Client: The target is the chaperone modulatory protein CbpM from Betaproteobacteria: MRTPNQRHSHEEWEHTTEEVDLKIVQLAVMCNIRLLEPGVINRVLDNDTSLCHSDHQGAFEQLRGMVFLHYEIQKRLAGELGAADAAEVVARVRQHLLVRVGTQLGTPR

The starting nanobody, numbered sequentially along its chain, is: QVQLQESGGGLVQAGGSLRLSCAVSGIKLRYAEVYWYRQAPGKQRELVAIITTDGDANYADSAKGRFTISRDNTKNTVYLQMDNLKPEDTAVYYCNAAIVLTDYWGQGTQVTVSS

Here is the predicted structure of the unmutated complex.
Amino acid sequence: MRTPNQRHSHEEWEHTTEEVDLKIVQLAVMCNIRLLEPGVINRVLDNDTSLCHSDHQGAFEQLRGMVFLHYEIQKRLAGELGAADAAEVVARVRQHLLVRVGTQLGTPR
Amino acid sequence: QVQLQESGGGLVQAGGSLRLSCAVSGIKLRYAEVYWYRQAPGKQRELVAIITTDGDANYADSAKGRFTISRDNTKNTVYLQMDNLKPEDTAVYYCNAAIVLTDYWGQGTQVTVSS
């Protein structure tokens, strides 16, 4: 039996996750970074500033911050919703965004 | 290229133990959340365990108390220690590594638990 808060929390977490991930996409596009190319996200997280033109280093810093926020949200999701529900929320958001913007971020896997 | 390779499966008697490994190349595992799923014949794939980038673990009810997920970032490998195995644990076990907007799957390793 699910409480009203649990049902609203799933939808609220889904919206929150999507907002953060969309900002990640926007910042990656601004920096001309193809996040879906193998190894590129590792370089972003390792603070490889050569990925981004010097005029966009502020956006690059914001991109890194939003990626770390994405992981924090996933941790809170797993703690609040349980493992299976959290995985479902994350997978649903990922699929929705890849349909909309995957080509802007690089070759799909 | 990103590749995930599971190993450590096999045939084991009920009550026994196995340690599965998921070796990852092409991405740094420290930036990935890693999932173990399993799928028995004729059943839907089900989540077994998750390990976050911080090393926090969460388990499905069927795995709690018997299975332990861990990671070794220096070897770029995630493990699933399975203790007190039961025939109903028989399945193909898959690792799945998710990094931000994408994920990657291994081909799976068979675990067979005899009674």

Consultant: Every structure and outcome here is a computed prediction, with no experimental confirmation.

Client: Is E33->T + N58->Y + T102->E likely to hurt the interaction?

Consultant: No, it is predicted to help. In CDR1, T33 hydrogen-bonds to target Q74, where E33 only made contact. In CDR2, N58 met target A78, while the broader Y58 ring also covers K75 and G79. CDR3 position 102 stays against target L36. The added polar bond and buried surface may both help, though neither is isolated. This becomes the current lead.

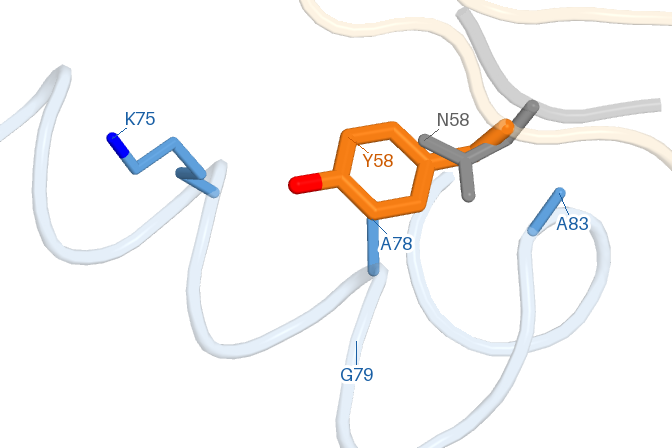
N58->Y beside target K75, A78, G79 and A83, with the old side chain gray, the new one orange and target residues blue. In every panel, a dashed line is a polar contact in that particular model; the text counts only contacts that most of the models share.

Client: True or false: T33->S + Y58->V + E102->Q changes binding very little.

Consultant: False; predicted binding deteriorates sharply. S33 keeps the hydrogen bond to target Q74, and Q102 adds one to the backbone of target L35. V58, however, gives up the ring's coverage of target K75, A78 and G79 for contact with A83. Lost packing may matter, but this variant cannot apportion blame.

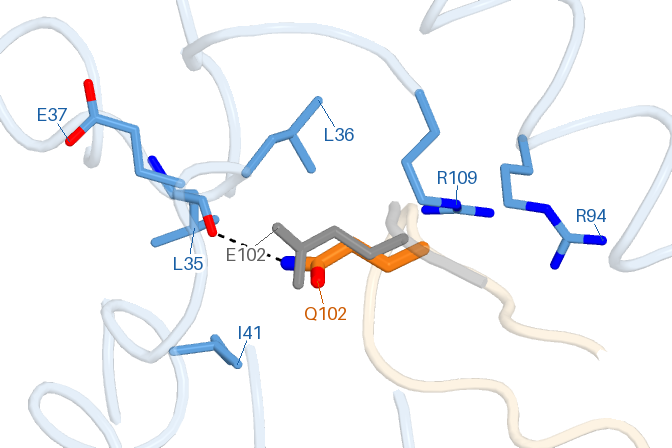
E102->Q with target L35, L36, E37, I41, R94 and R109.

Client: Quick check on T53->V: gain, loss, or wash?

Consultant: A predicted gain. Both side chains at this CDR2 position rest against target Y71. Valine has a similar shape but swaps the hydroxyl for a methyl, which probably suits an aromatic neighbour better. V53 joins the current lead.

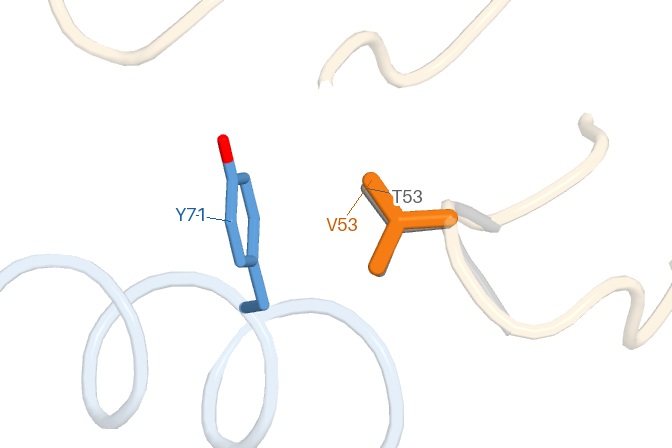
T53->V beside target Y71.

Client: Does the I27->Y variant hold onto the target as well as before?

Consultant: Yes, about as well in the prediction. I27 in CDR1 only grazes target G39 and N42, whereas tyrosine settles against both. The extra contact brings no evident benefit, so I27 stays.

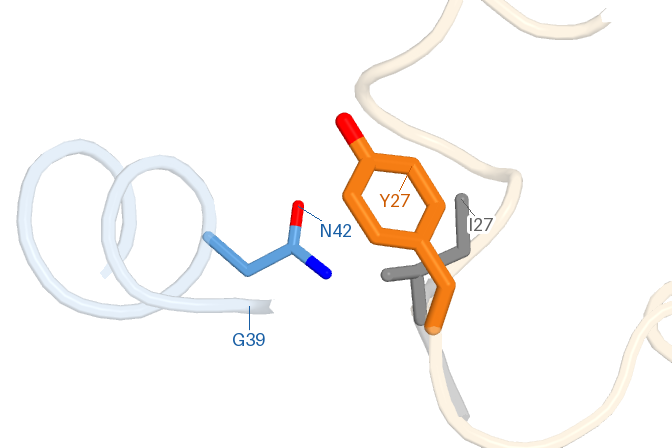
I27->Y beside target G39 and N42.

Client: Tighter or looser binding after Y35->R?

Consultant: Much looser, as modelled. Y35 in CDR1 lies against target A87, while arginine merely brushes Q74, A87 and V90. The salt bridge from binder D103 to target R94 also disappears. A flexible, charged side chain seems a poor substitute for a ring on this largely nonpolar patch.

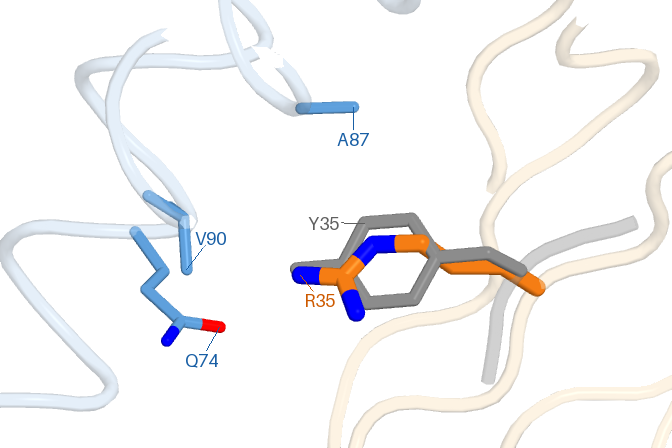
Y35->R near target Q74, A87 and V90.

Client: Is the Y35->S variant worse at binding than the current lead?

Consultant: Yes, it is predicted to be far worse. Serine makes no lasting contact with the target, and binder framework residue L47 also loses target A87. Keeping a hydroxyl is apparently no use without the ring's reach.

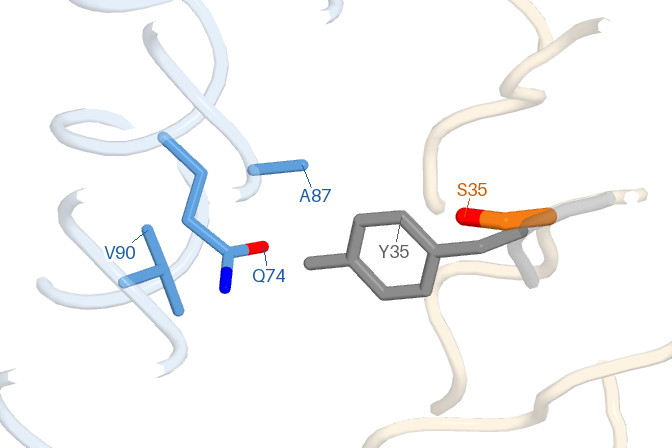
Y35->S with target Q74, A87 and V90.

Client: Would you expect I50->V to harm the interaction?

Consultant: Yes, severely. I50 in CDR2 sits against target A83, which the shorter valine hardly reaches, and binder L47 again loses target A87. Alanine protrudes so little that the binder probably has to supply the bulk here.

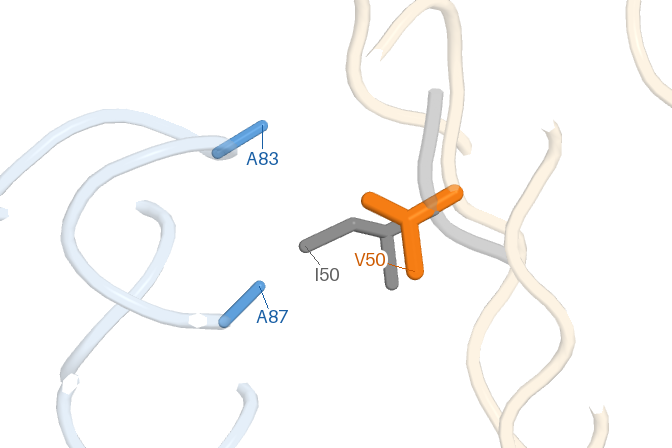
I50->V near target A83 and A87.

Client: True or false: I99->M makes little difference to binding.

Consultant: False; predicted binding improves. This CDR3 position contacts target I41 either way, but its surroundings shift. Binder I27 and E102 gain target P38, and binder L101 gains target L35. Meanwhile E102 leaves target L36, and binder K28 loses its salt bridge to target D46. Flexible methionine may let the loops settle better. M99 enters the current lead.

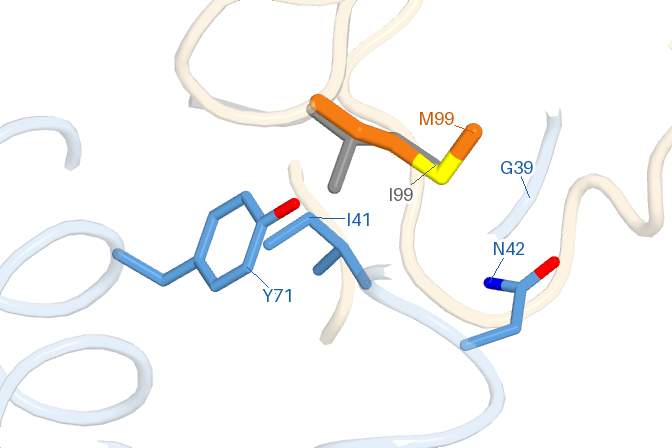
I99->M among target G39, I41, N42 and Y71.

Client: Gain, loss, or wash for T33->S alone?

Consultant: A large predicted loss. The hydrogen bond to target Q74 survives, but binder V2 and I27 come away from target P38. Threonine's methyl may steady the local geometry, though the contacts don't establish that. Serine could therefore account for the earlier triple mutation's decline, leaving its partners' roles uncertain.

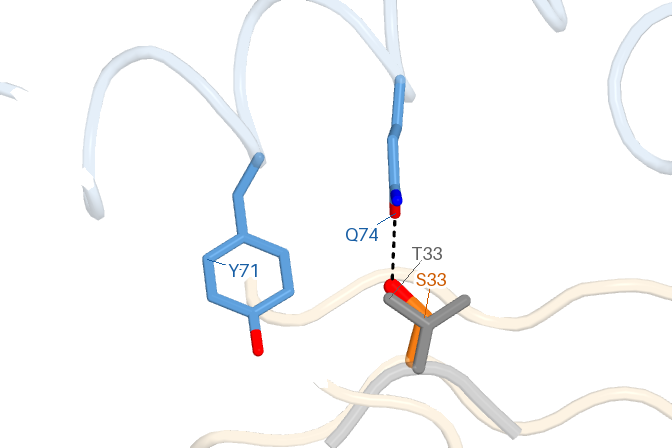
T33->S beside target Y71 and Q74.

Client: Does the I50->F variant keep its grip on the target?

Consultant: Yes, its modelled grip is about the same. Phenylalanine covers target A83 as isoleucine does, so there appears to be room for a larger hydrophobic group, without a reward. The current lead keeps I50.

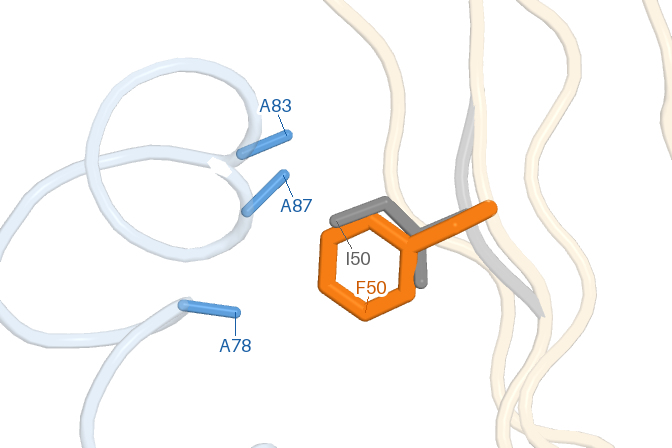
I50->F near target A78, A83 and A87.

Client: Tighter or looser with A32->P + Y35->F + Y58->D?

Consultant: Looser, by prediction. In CDR1, P32 presses against target Y71, which alanine only skimmed, and F35 reaches both target A87 and V90. D58 trades the ring's contact with target A78 for contact and a backbone hydrogen bond at A83. Binder V2 and I27 lose target P38. Removing the Y58 ring or stiffening CDR1 could be costly, but the effects cannot be separated.

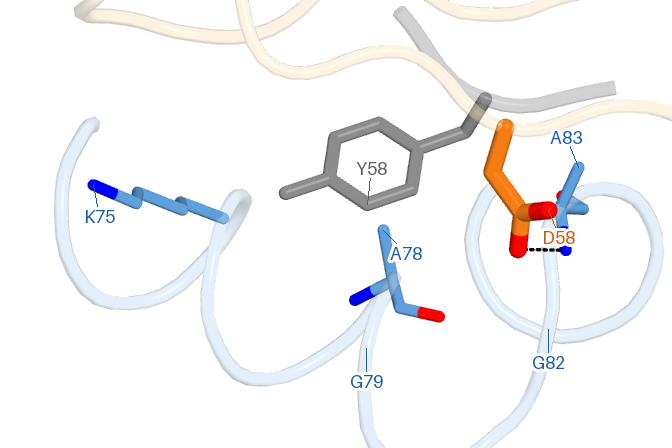
Y58->D with target K75, A78, G79, G82 and A83.

Client: Is the I50->L variant a poorer binder than the current lead?

Consultant: No, it is predicted to be roughly equivalent. Leucine maintains the contact with target A83. Alongside valine and phenylalanine, that suggests sufficient hydrophobic reach matters more than exact shape. I50 remains.

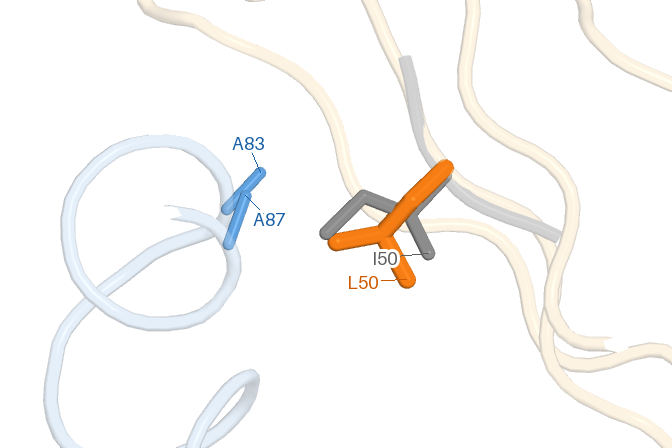
I50->L beside target A83 and A87.

Client: Is A32->S + Y35->H + I50->L likely to weaken the interaction?

Consultant: Yes, it likely does. S32, like alanine, scarcely meets target Y71, and L50 still covers target A83. The smaller, more polar H35 only grazes target A87, and binder V100 loses target I41. Since L50 alone is tolerated, histidine is a plausible cause, although S32 may contribute.

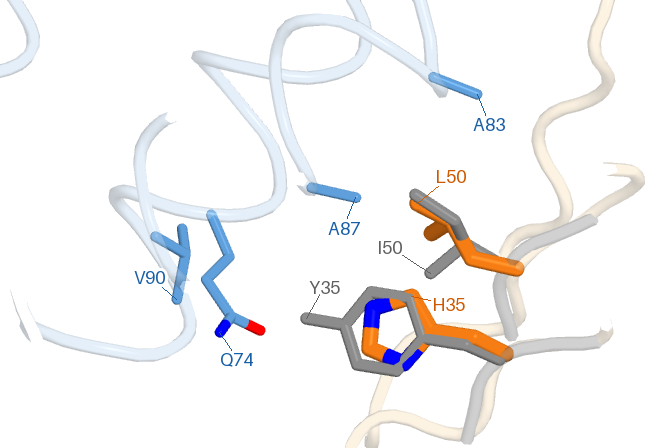
I50->L + Y35->H with target Q74, A83, A87 and V90.

Client: True or false: Y35->T leaves binding much as it is.

Consultant: False; computed binding falls steeply. Like serine, threonine has no stable contact with the target, and binder L47 loses target A87. Its extra methyl apparently cannot fill the space the ring leaves.

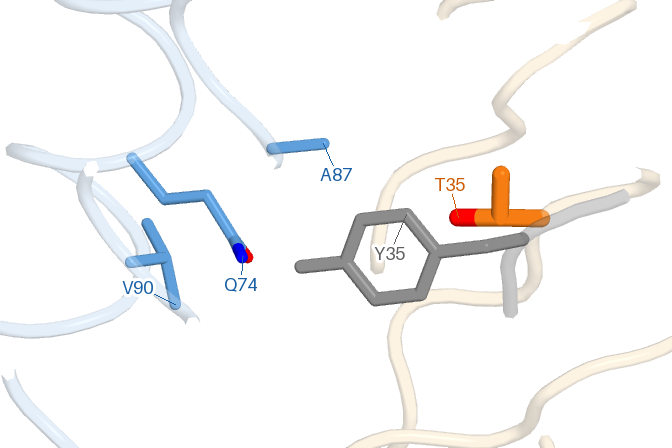
Y35->T with target Q74, A87 and V90.

Client: What about I50->V now that M99 is present: gain, loss, or wash?

Consultant: A large predicted loss again. Valine falls short of a snug fit with target A83, and binder L47 loses target A87. The repetition supports a minimum size at position 50. Binder K28 regains its salt bridge to target D46, but that also happens in neutral variants and says little about the outcome.

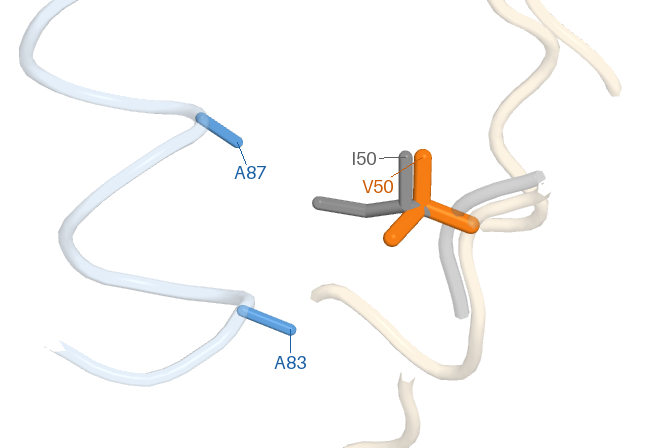
I50->V with target A83 and A87.

Client: Does the Y59->E variant hold on as well as the current lead?

Consultant: No, it is predicted to hold far less well. Either residue at this CDR2 position makes only glancing contact with target A83, so direct contacts don't explain the drop. Binder I27 and E102 lose target P38, perhaps because the tyrosine supports the nanobody's own shape.

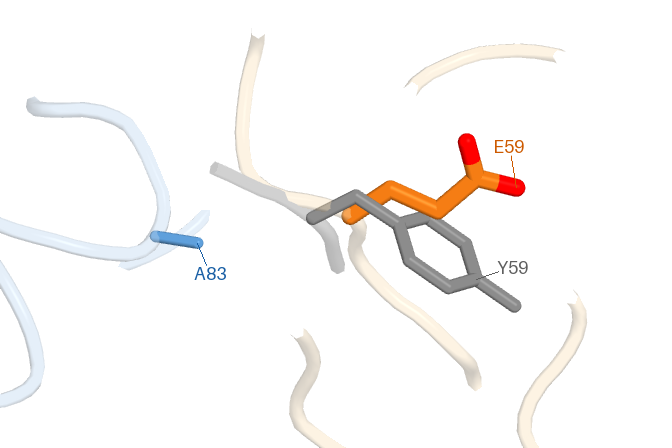
Y59->E near target A83.

Client: Tighter or looser after Y104->D?

Consultant: Far looser in the prediction. Y104 in CDR3 lightly touches target L36, P38 and G39, while aspartate makes no persistent contact. That is little to lose for such a drop. The ring may brace CDR3, or a negative charge may be unwelcome near this target loop.

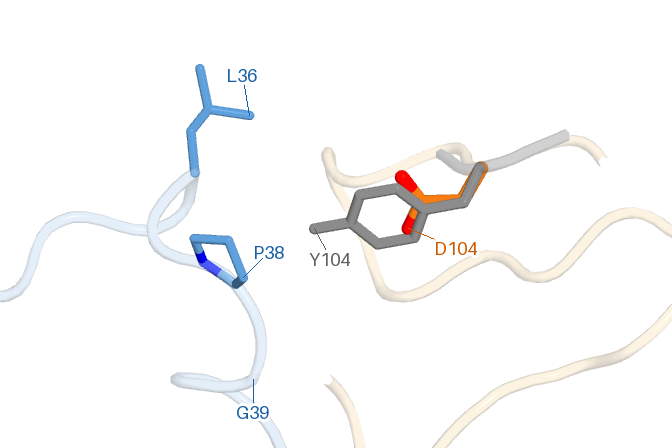
Y104->D near target L36, P38 and G39.

Client: Does the Y31->F variant bind worse than the current lead?

Consultant: No, predicted binding is about equal. This CDR1 residue loses its hydrogen bond to target D46, but keeps its ring against target N42 and L45 and its backbone hydrogen bond to target Y71. The hydroxyl seems dispensable, though removing it gains nothing, so Y31 stays.

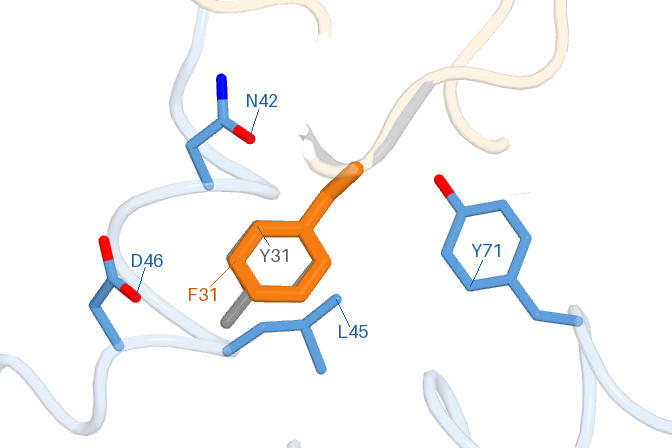
Y31->F with target N42, L45, D46 and Y71.

Client: Which design comes out best overall?

Consultant: The one carrying E33->T + T53->V + N58->Y + I99->M + T102->E. It is predicted to bind far better than the start, with a confidently modelled interface.

Its sequence is: QVQLQESGGGLVQAGGSLRLSCAVSGIKLRYATVYWYRQAPGKQRELVAIITVDGDAYYADSAKGRFTISRDNTKNTVYLQMDNLKPEDTAVYYCNAAMVLEDYWGQGTQVTVSS

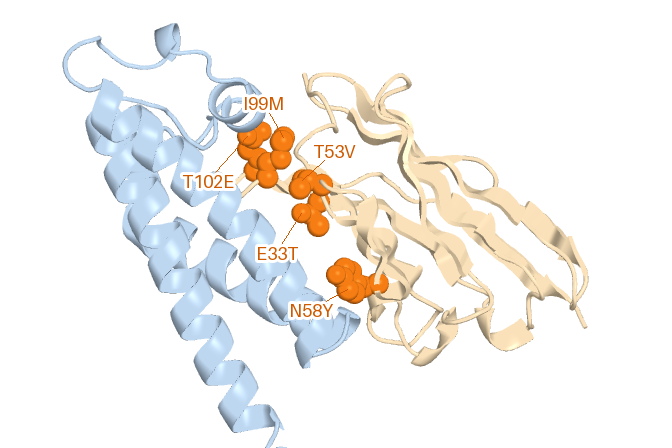
The whole final complex, with the target pale blue, the binder pale orange and side chains that differ from the start as orange spheres.

Client: So what does this target want from a binder?

Consultant: The predictions favor broad hydrophobic coverage, supported by polar contacts. Around target A83 and A87, they favor tyrosine at binder position 35 and isoleucine, leucine or phenylalanine at 50, alongside framework L47. Along the target helix running through Y71, Q74 and A78, they favor binder V53, T33 and Y58, respectively, although the last is never tested alone. At binder position 31, either tyrosine or phenylalanine serves against target N42 and L45.

In CDR3, methionine at 99 is favored against target I41. The final model also places binder V100 against target I24, I41 and H70, binder L101 among target leucines, and binder E102 against the backbone of target G39 and V40. Salt bridges join binder R30, D54 and D103 to target D46, K75 and R94, respectively, though no variant mutates those binder residues.

The predictions argue against small or charged residues at binder position 35, valine at 50, serine at 33, and acidic replacements for Y59 or Y104, even though those two tyrosines hardly touch the target.